Design review of an antibody Fv against a Tlp homolog

The starting design is an antibody Fv with no well-defined position on its target, the protein Tlp homolog from Bacillota. All interfaces here are modelled, and every effect on binding is predicted from them rather than measured.

Target: MKNKPDDRTNNVDRIQHNITNNIKNINLAEEMIKKTDDEKTKKTLIEKNKRRKNSLNSMKAEIKDEAIDKKNGYQ

Starting design: VH: QVQLQESGPGLVKPSETLSLTCTVSGFSVSTSFWHWVRQAPGKGLEWLGVIYNGGSAAYNTPFTSRLTISVDTSKNQFSLKLSSVTAADTAVYYCAREDLFYLQHWGQGTLVTVSS VL: EIVLTQSPDFQSVTPKEKVTITCRASQSVGLLLHWYQQKPDQSPKLLIKHASTLQSGIPSRFSGSGSGTDFTLTINSLEAEDAATYYCQQDDISTSTFGQGTKLEIK

This is the structural model for those sequences.
């Protein structure tokens, strides 16, 4: 497949990048939650992290077939 | 605390269907992604498939024609059926719970032997 | 299918030594590479998630690194209880695979 300037290659890279960034943010927030004494800050971080986790799970369920096609075609 | 327990027959005859159930406690089966993984004696881990929220499933390519994974939300269980088994399907079968792309919780495994 | 190749297949190690196990993916998996420990007659146990994040309750002598295609699990000061088989696992969003495993034994 030679779709380098095509949206498909950019979409796979964007999807992996987005997933990676969200995972980094989730893990960073979990470390901050462990260290935080302020209950309001802790609650805010937990709720934001819950939304990130839900978004990733929904994303995985919805994009599985498209992501497979792009990876199989990538060189 | 999330706990997973495999159950089903330990002995299955060749050409028949291997059927296993994973009973989930401490978590709703409808709020995670659920996997089956197996390990033949003396061999490595082999991923079989996953069932997602909403009931869709994905399977490891060699198993797409023989494997079905399903969910029973009323019993908080998910299941595996593997048809047309041979001795090569003898293994310990594990169920596992996915969180964020990794398998966080595992059952203790159940040995299934395919023999006459 | 993404193939994960671990190295070495087997290693005999001395306590307190540093141990390095590698996992190479045939295609990029980003950070979606996880490490599991399995002792005889036990279920696998998650050690490292997302390439480098230590799972809760796992000793700090375990660490992971890498992204894309090349990943490393390190045990910085081997304990006798670390004798086990280690597996890497990837998730390409839809399907998953495991490496073939690396068995560590104590000298």
């Amino acid at each position: 497949m030679k779709n380098k300037p095509d949206d498909r290659t950019n979409n796979v890279d964007r999807i992996q990048h987005n997933i990676t960034n969200n995972i980094k943010n989730i893990n960073l927030a979990e470390e901050m939650i462990k260290k935080t004494d302020d209950e309001k800050t802790k609650k805010t971080l937990i709720e934001k992290n819950k939304r990130r986790k839900n978004s990733l799970n929904s994303m995985k369920a919805e994009i599985k077939d498209e992501a497979i096609d792009k990876k199989n075609g990538y060189q | 605390q999330v706990q997973l327990q495999e159950s089903g027959p330990g002995l299955v005859k060749p050409s028949e269907t291997l059927s296993l159930t994973c009973t989930v406690s401490g978590f709703s089966v409808s709020t995670s992604f659920w996997h089956w993984v197996r390990q033949a004696p003396g061999k490595g881990l082999e991923w079989l498939g996953v069932i997602y929220n909403g009931g869709s499933a994905a399977y490891n390519t060699p198993f797409t024609s023989r494997l079905t994974i399903s969910v029973d939300t009323s019993k908080n269980q998910f299941s595996l059926k593997l048809s047309s088994v041979t001795a090569a399907d003898t293994a310990v079968y594990y169920c596992a719970r996915e969180d964020l792309f990794y398998l966080q919780h595992w059952g203790q495994g159940t040995l299934v032997t395919v023999s006459s | 299918e993404i193939v994960l190749t671990q190295s070495p297949d087997f290693q005999s190690v001395t306590p307190k030594e540093k141990v390095t196990i590698t996992c190479r993916a045939s295609q990029s998996v980003g950070l979606l590479l996880h490490w599991y420990q399995q002792k005889p007659d036990q279920s696998p146990k998650l050690l490292i998630k997302h390439a480098s994040t230590l799972q809760s309750g796992i000793p700090s002598r375990f660490s992971g690194s890498g992204s894309g295609t090349d990943f490393t699990l390190t045990i910085n000061s081997l304990e006798a209880e670390d004798a086990a088989t280690y597996y890497c696992q990837q998730d390409d969003i839809s399907t998953s695979t495991f490496g073939q495993g690396t068995k560590l034994e104590i000298k």

Binder residues are marked HC (heavy chain) or LC (light chain), and unmarked residues belong to the target. Numbering is sequential along each chain.

The first mutant combines HC F33G with LC S28T, L31F and L32I, and computed binding goes down. Losing the HC ring may remove useful packing surface, but neither design docks reliably enough to tell. The starting design is retained.

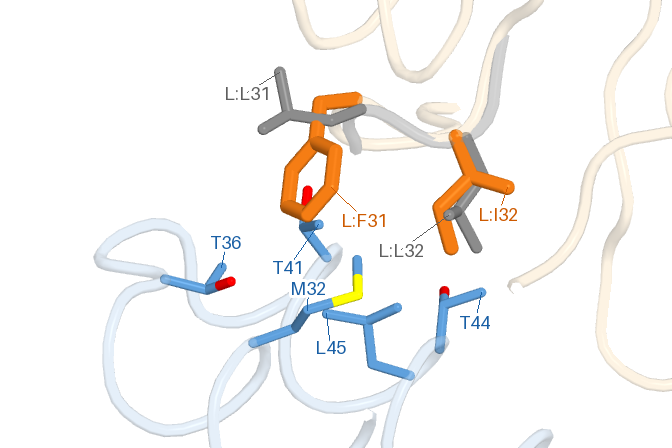
LC L31F and L32I near target M32, T41 and L45, with the old binder laid onto the new pose, old side chains gray, new ones orange and target residues blue. Throughout, dashed lines are the polar contacts of just the one model drawn; only those that persist from model to model count as bonds in the text.

LC D92G leaves predicted affinity about the same. Removing this negative charge from CDR-L3 does not settle the binder's position, and the substitution is dropped.

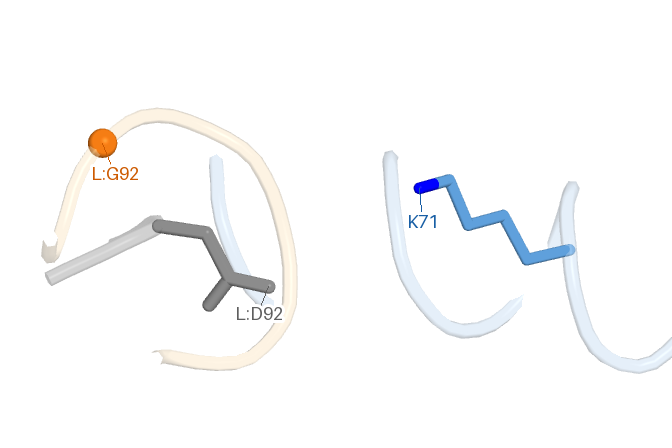
LC D92G near target K71.

With HC F33S and Y52F plus LC G30Q and H50Y, the Fv is a poorer predicted binder than the start. HC F33 again loses its ring, but with other substitutions present and placement uncertain, the cause stays open.

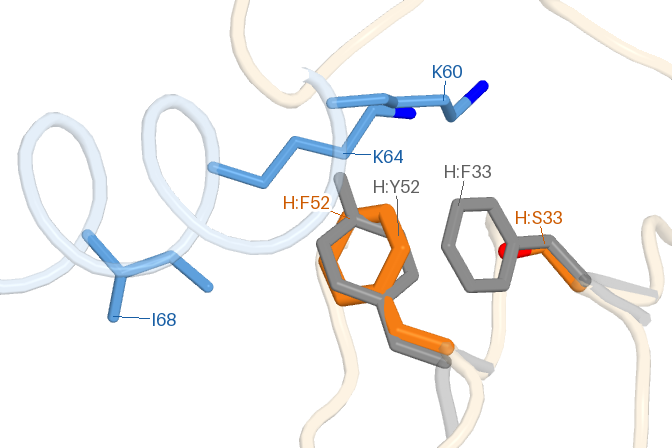
HC Y52F and F33S near target K60, K64 and I68, with the old binder laid onto the new pose.

The predicted effect of LC L31Y, H50T, D91W and I93Y is negative. The added aromatic side chains fail to establish a clear binding mode, and none of the set is kept.

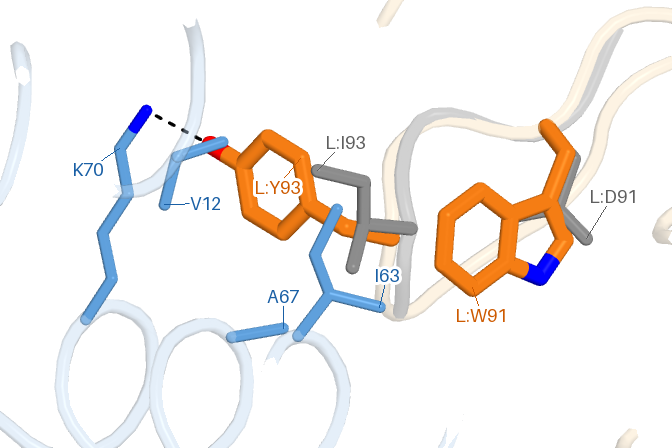
LC I93Y and D91W near target V12, I63, A67 and K70, with the old binder laid onto the new pose.

HC L100F makes no appreciable difference to computed binding. The larger hydrophobic side chain in CDR-H3 leaves the docking unresolved, and leucine stays.

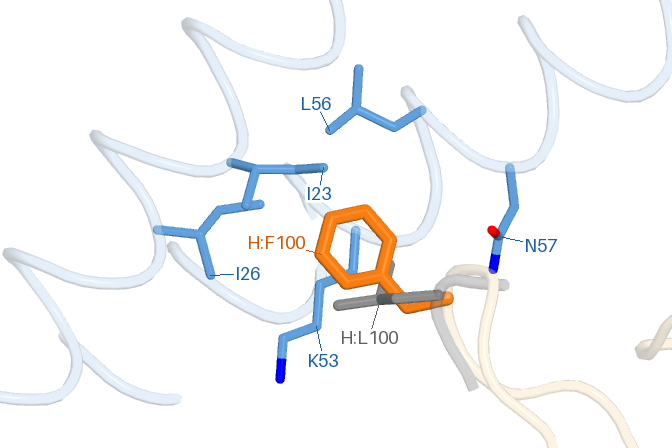
HC L100F among target I23, I26, K53, L56 and N57.

Combining HC T31S and Y52D with LC I93L gives lower predicted affinity. There are no dependable contacts to explain why, and the start remains the best design so far.

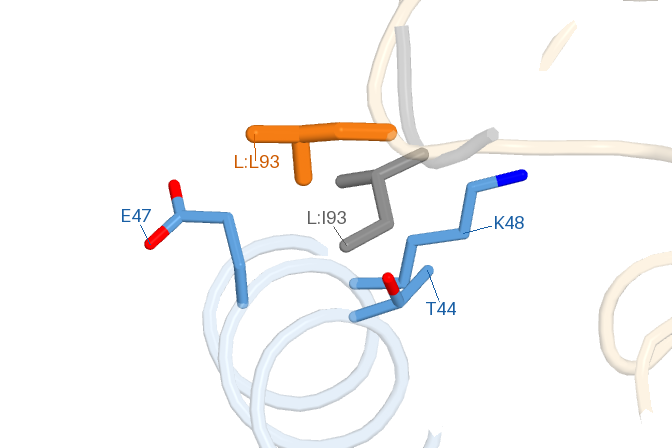
LC I93L near target T44, E47 and K48, with the old binder laid onto the new pose.

With LC L32R, computed binding goes up, and this mutant becomes the best design so far. The Fv now takes a defined position on the target's helices. The arginine only grazes Q16, I19 and I23, so its contacts hardly explain the gain, though a polar tip may suit the area around Q16 better than leucine does.

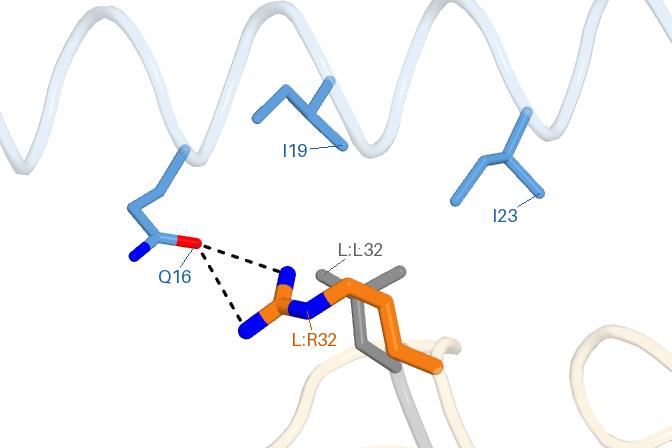
LC L32R beside target Q16, I19 and I23.

Adding HC E98S and F101Y with LC L31N and T95I makes a far poorer predicted binder. The defined pose is lost, and the set is discarded. Beforehand, HC E98 forms a salt bridge with K60, and HC F101 lies against I19, I23, L56 and K60. LC L31 covers T20, I23 and K24, while LC T95 hydrogen bonds to K71. Removing a charge pair while making packing residues more polar is plausibly costly, but the effects cannot be separated.

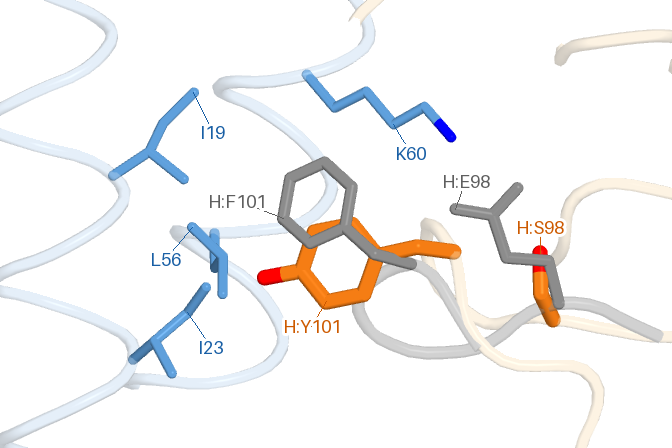
HC F101Y and E98S, laid onto the earlier pose, near target I19, I23, L56 and K60.

For HC L100W and F101R with LC L31F and I93V, predicted affinity is much lower. This mutant has no settled placement. In the best design so far, HC L100 rests on K53 and L56, and LC I93 on Q16, I19, I63 and A67. Arginine at HC 101 would bring positive charge into a hydrophobic patch beside K60, a likely problem, although the extra bulk at HC 100 and LC 31 could also contribute.

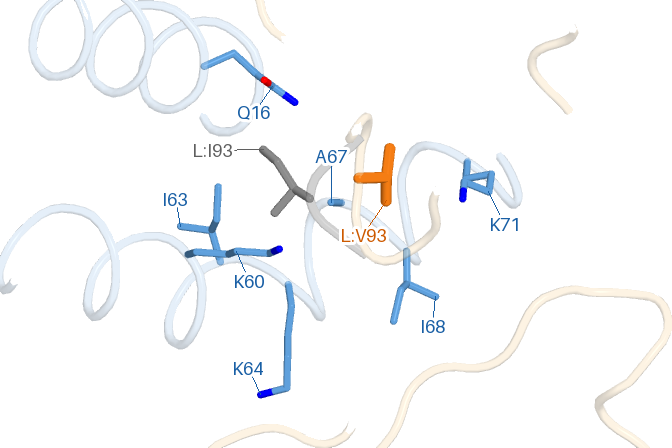
LC I93V, laid onto the earlier pose, near target Q16, I63 and A67.

HC Y52F and Q104D together with LC L31I and I93S send computed binding sharply down. Docking again becomes uncertain, so only LC L32R goes forward. In that design HC Y52 leans on K64, while HC Q104 has no persistent target contact. Serine at LC 93 probably gives up hydrophobic packing, and isoleucine at LC 31 may fit differently, but neither is tested alone.

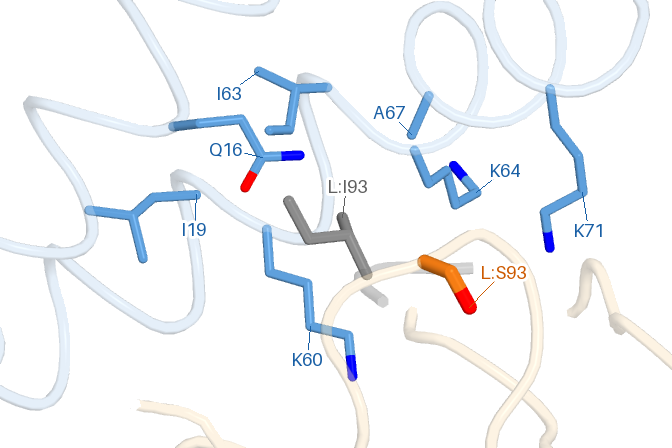
LC I93S, laid onto the earlier pose, near target Q16, I19, I63 and A67.

The predicted effect of HC A58K and D99E with LC G30H is positive, and all are kept. Where alanine has no regular partner, HC K58 lies along K64 and I68 and forms a salt bridge with D65. LC H30 adds a hydrogen bond to Q16 that glycine lacks, while HC E99 loses the aspartate's bond to N57. Elsewhere, HC S56 gains a hydrogen bond to K64, HC L100 loses its backbone bond to N57, and some LC packing shifts. The new polar contacts may outweigh the losses, though credit belongs to the group.

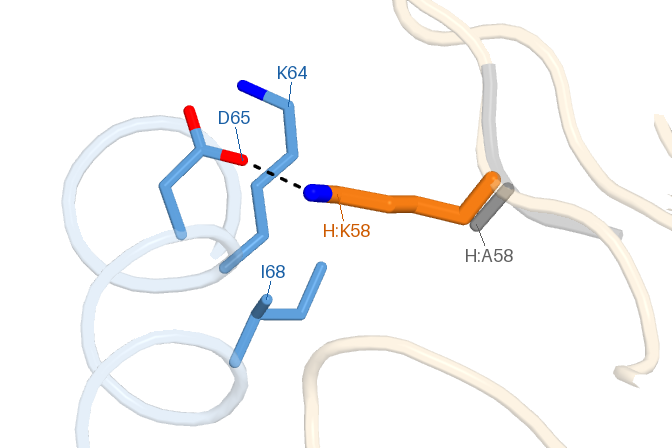
HC A58K beside target K64, D65 and I68.

LC T53V gives higher predicted affinity and joins the best design so far. Threonine both touches N27 and hydrogen bonds to it, whereas the similarly shaped valine keeps only the packing. The bond may not repay the cost of taking the hydroxyl out of water.

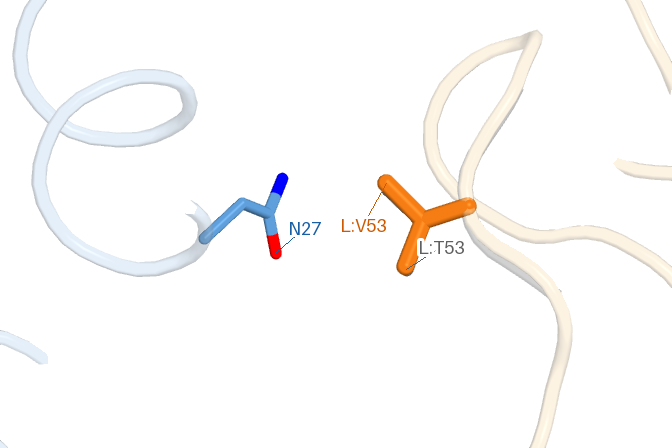
LC T53V beside target N27.

The HC F101W mutant is a poorer predicted binder, so phenylalanine stays. Tryptophan still meets I19, L56 and K60 but loses I23. Although HC E98 and L100 gain some packing, LC I93 leaves I19 and the HC S56 bond to K64 disappears. The larger ring seems to fit this patch less well.

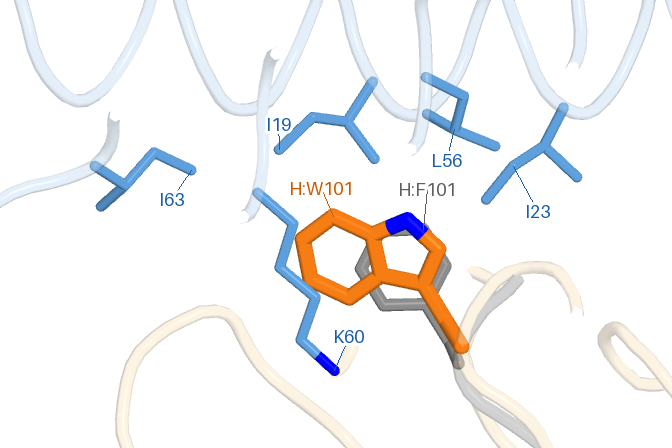
HC F101W among target I19, I23, L56, K60 and I63.

With HC Y52F and L100M plus LC I93F and T95S, computed binding goes up, and the set is carried forward. HC F52 adds A61 to the tyrosine's contacts with K60 and K64. The flexible HC M100 reaches I26 while keeping K53 and L56. LC F93 retains I19 and I63 and trades K60 for Q16 and A67, and LC S95 just brushes K71. Nearby, LC H30 gains a hydrogen bond to T20, while HC S56 loses its bond to K64. Broader hydrophobic coverage is a reasonable explanation, but no substitution is isolated. HC Y52F also appears in two rejected sets, a reminder that a group's outcome says little about each member.

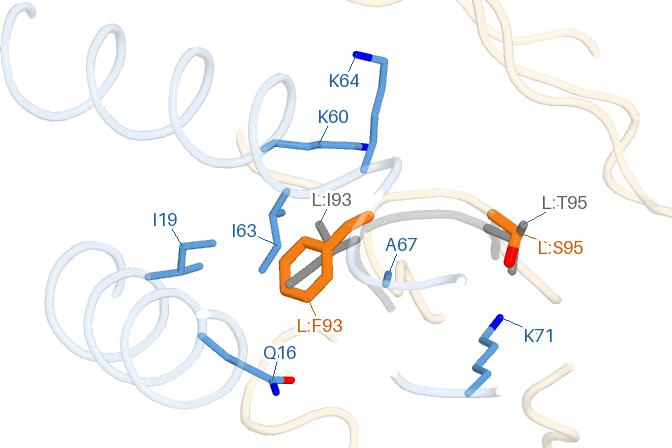
LC I93F and T95S near target Q16, I19, I63, A67 and K71.

HC F101D has a strongly negative predicted effect and is rejected. In place of the ring's packing against I19, I23, L56 and K60, aspartate makes only glancing contact with I23. The binder shifts, and the HC K58 salt bridge to D65 breaks. A short, charged side chain presumably cannot cover this hydrophobic surface, even with K60 nearby.

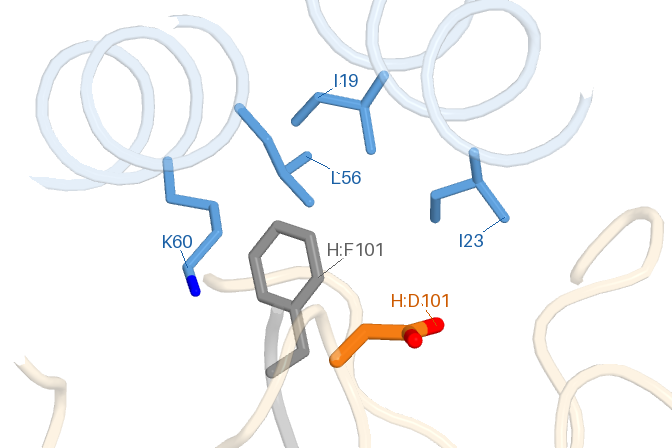
HC F101D near target I19, I23, L56 and K60.

The best design overall carries HC Y52F, A58K, D99E and L100M with LC G30H, L32R, T53V, I93F and T95S. It is a far better predicted binder than the start and has a well-defined modelled interface.

Final design: VH: QVQLQESGPGLVKPSETLSLTCTVSGFSVSTSFWHWVRQAPGKGLEWLGVIFNGGSAKYNTPFTSRLTISVDTSKNQFSLKLSSVTAADTAVYYCAREEMFYLQHWGQGTLVTVSS VL: EIVLTQSPDFQSVTPKEKVTITCRASQSVHLRLHWYQQKPDQSPKLLIKHASVLQSGIPSRFSGSGSGTDFTLTINSLEAEDAATYYCQQDDFSSSTFGQGTKLEIK

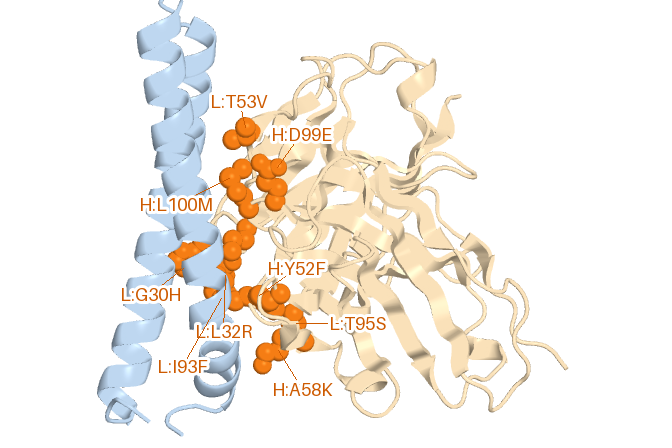
The final complex, with the target pale blue, the binder pale orange and side chains that differ from the start as orange spheres.

The predictions favor a binder that covers the target's helical face around I19, I23, I26, L56 and I63 with well-fitted hydrophobic side chains. The clearest case is HC 101, where phenylalanine is preferred to both tryptophan and aspartate. HC F52, HC M100 and LC F93 extend the packing, though they are supported only as a group. HC F33 against N57 and K60, and LC L31 against T20 and K24, also look worth keeping.

Around this core, the favored design pairs HC E98 and LC D91 with K60, and HC K58 with D65. LC R32, H30 and H50 hydrogen bond to target Q16, T20 and N27, respectively. Single substitutions support arginine over leucine at LC 32 and valine over threonine at LC 53. The predictions argue against charge or extra bulk at HC 101 and, less directly, against shrinking HC 33 or LC 93 or removing the acidic partners of K60.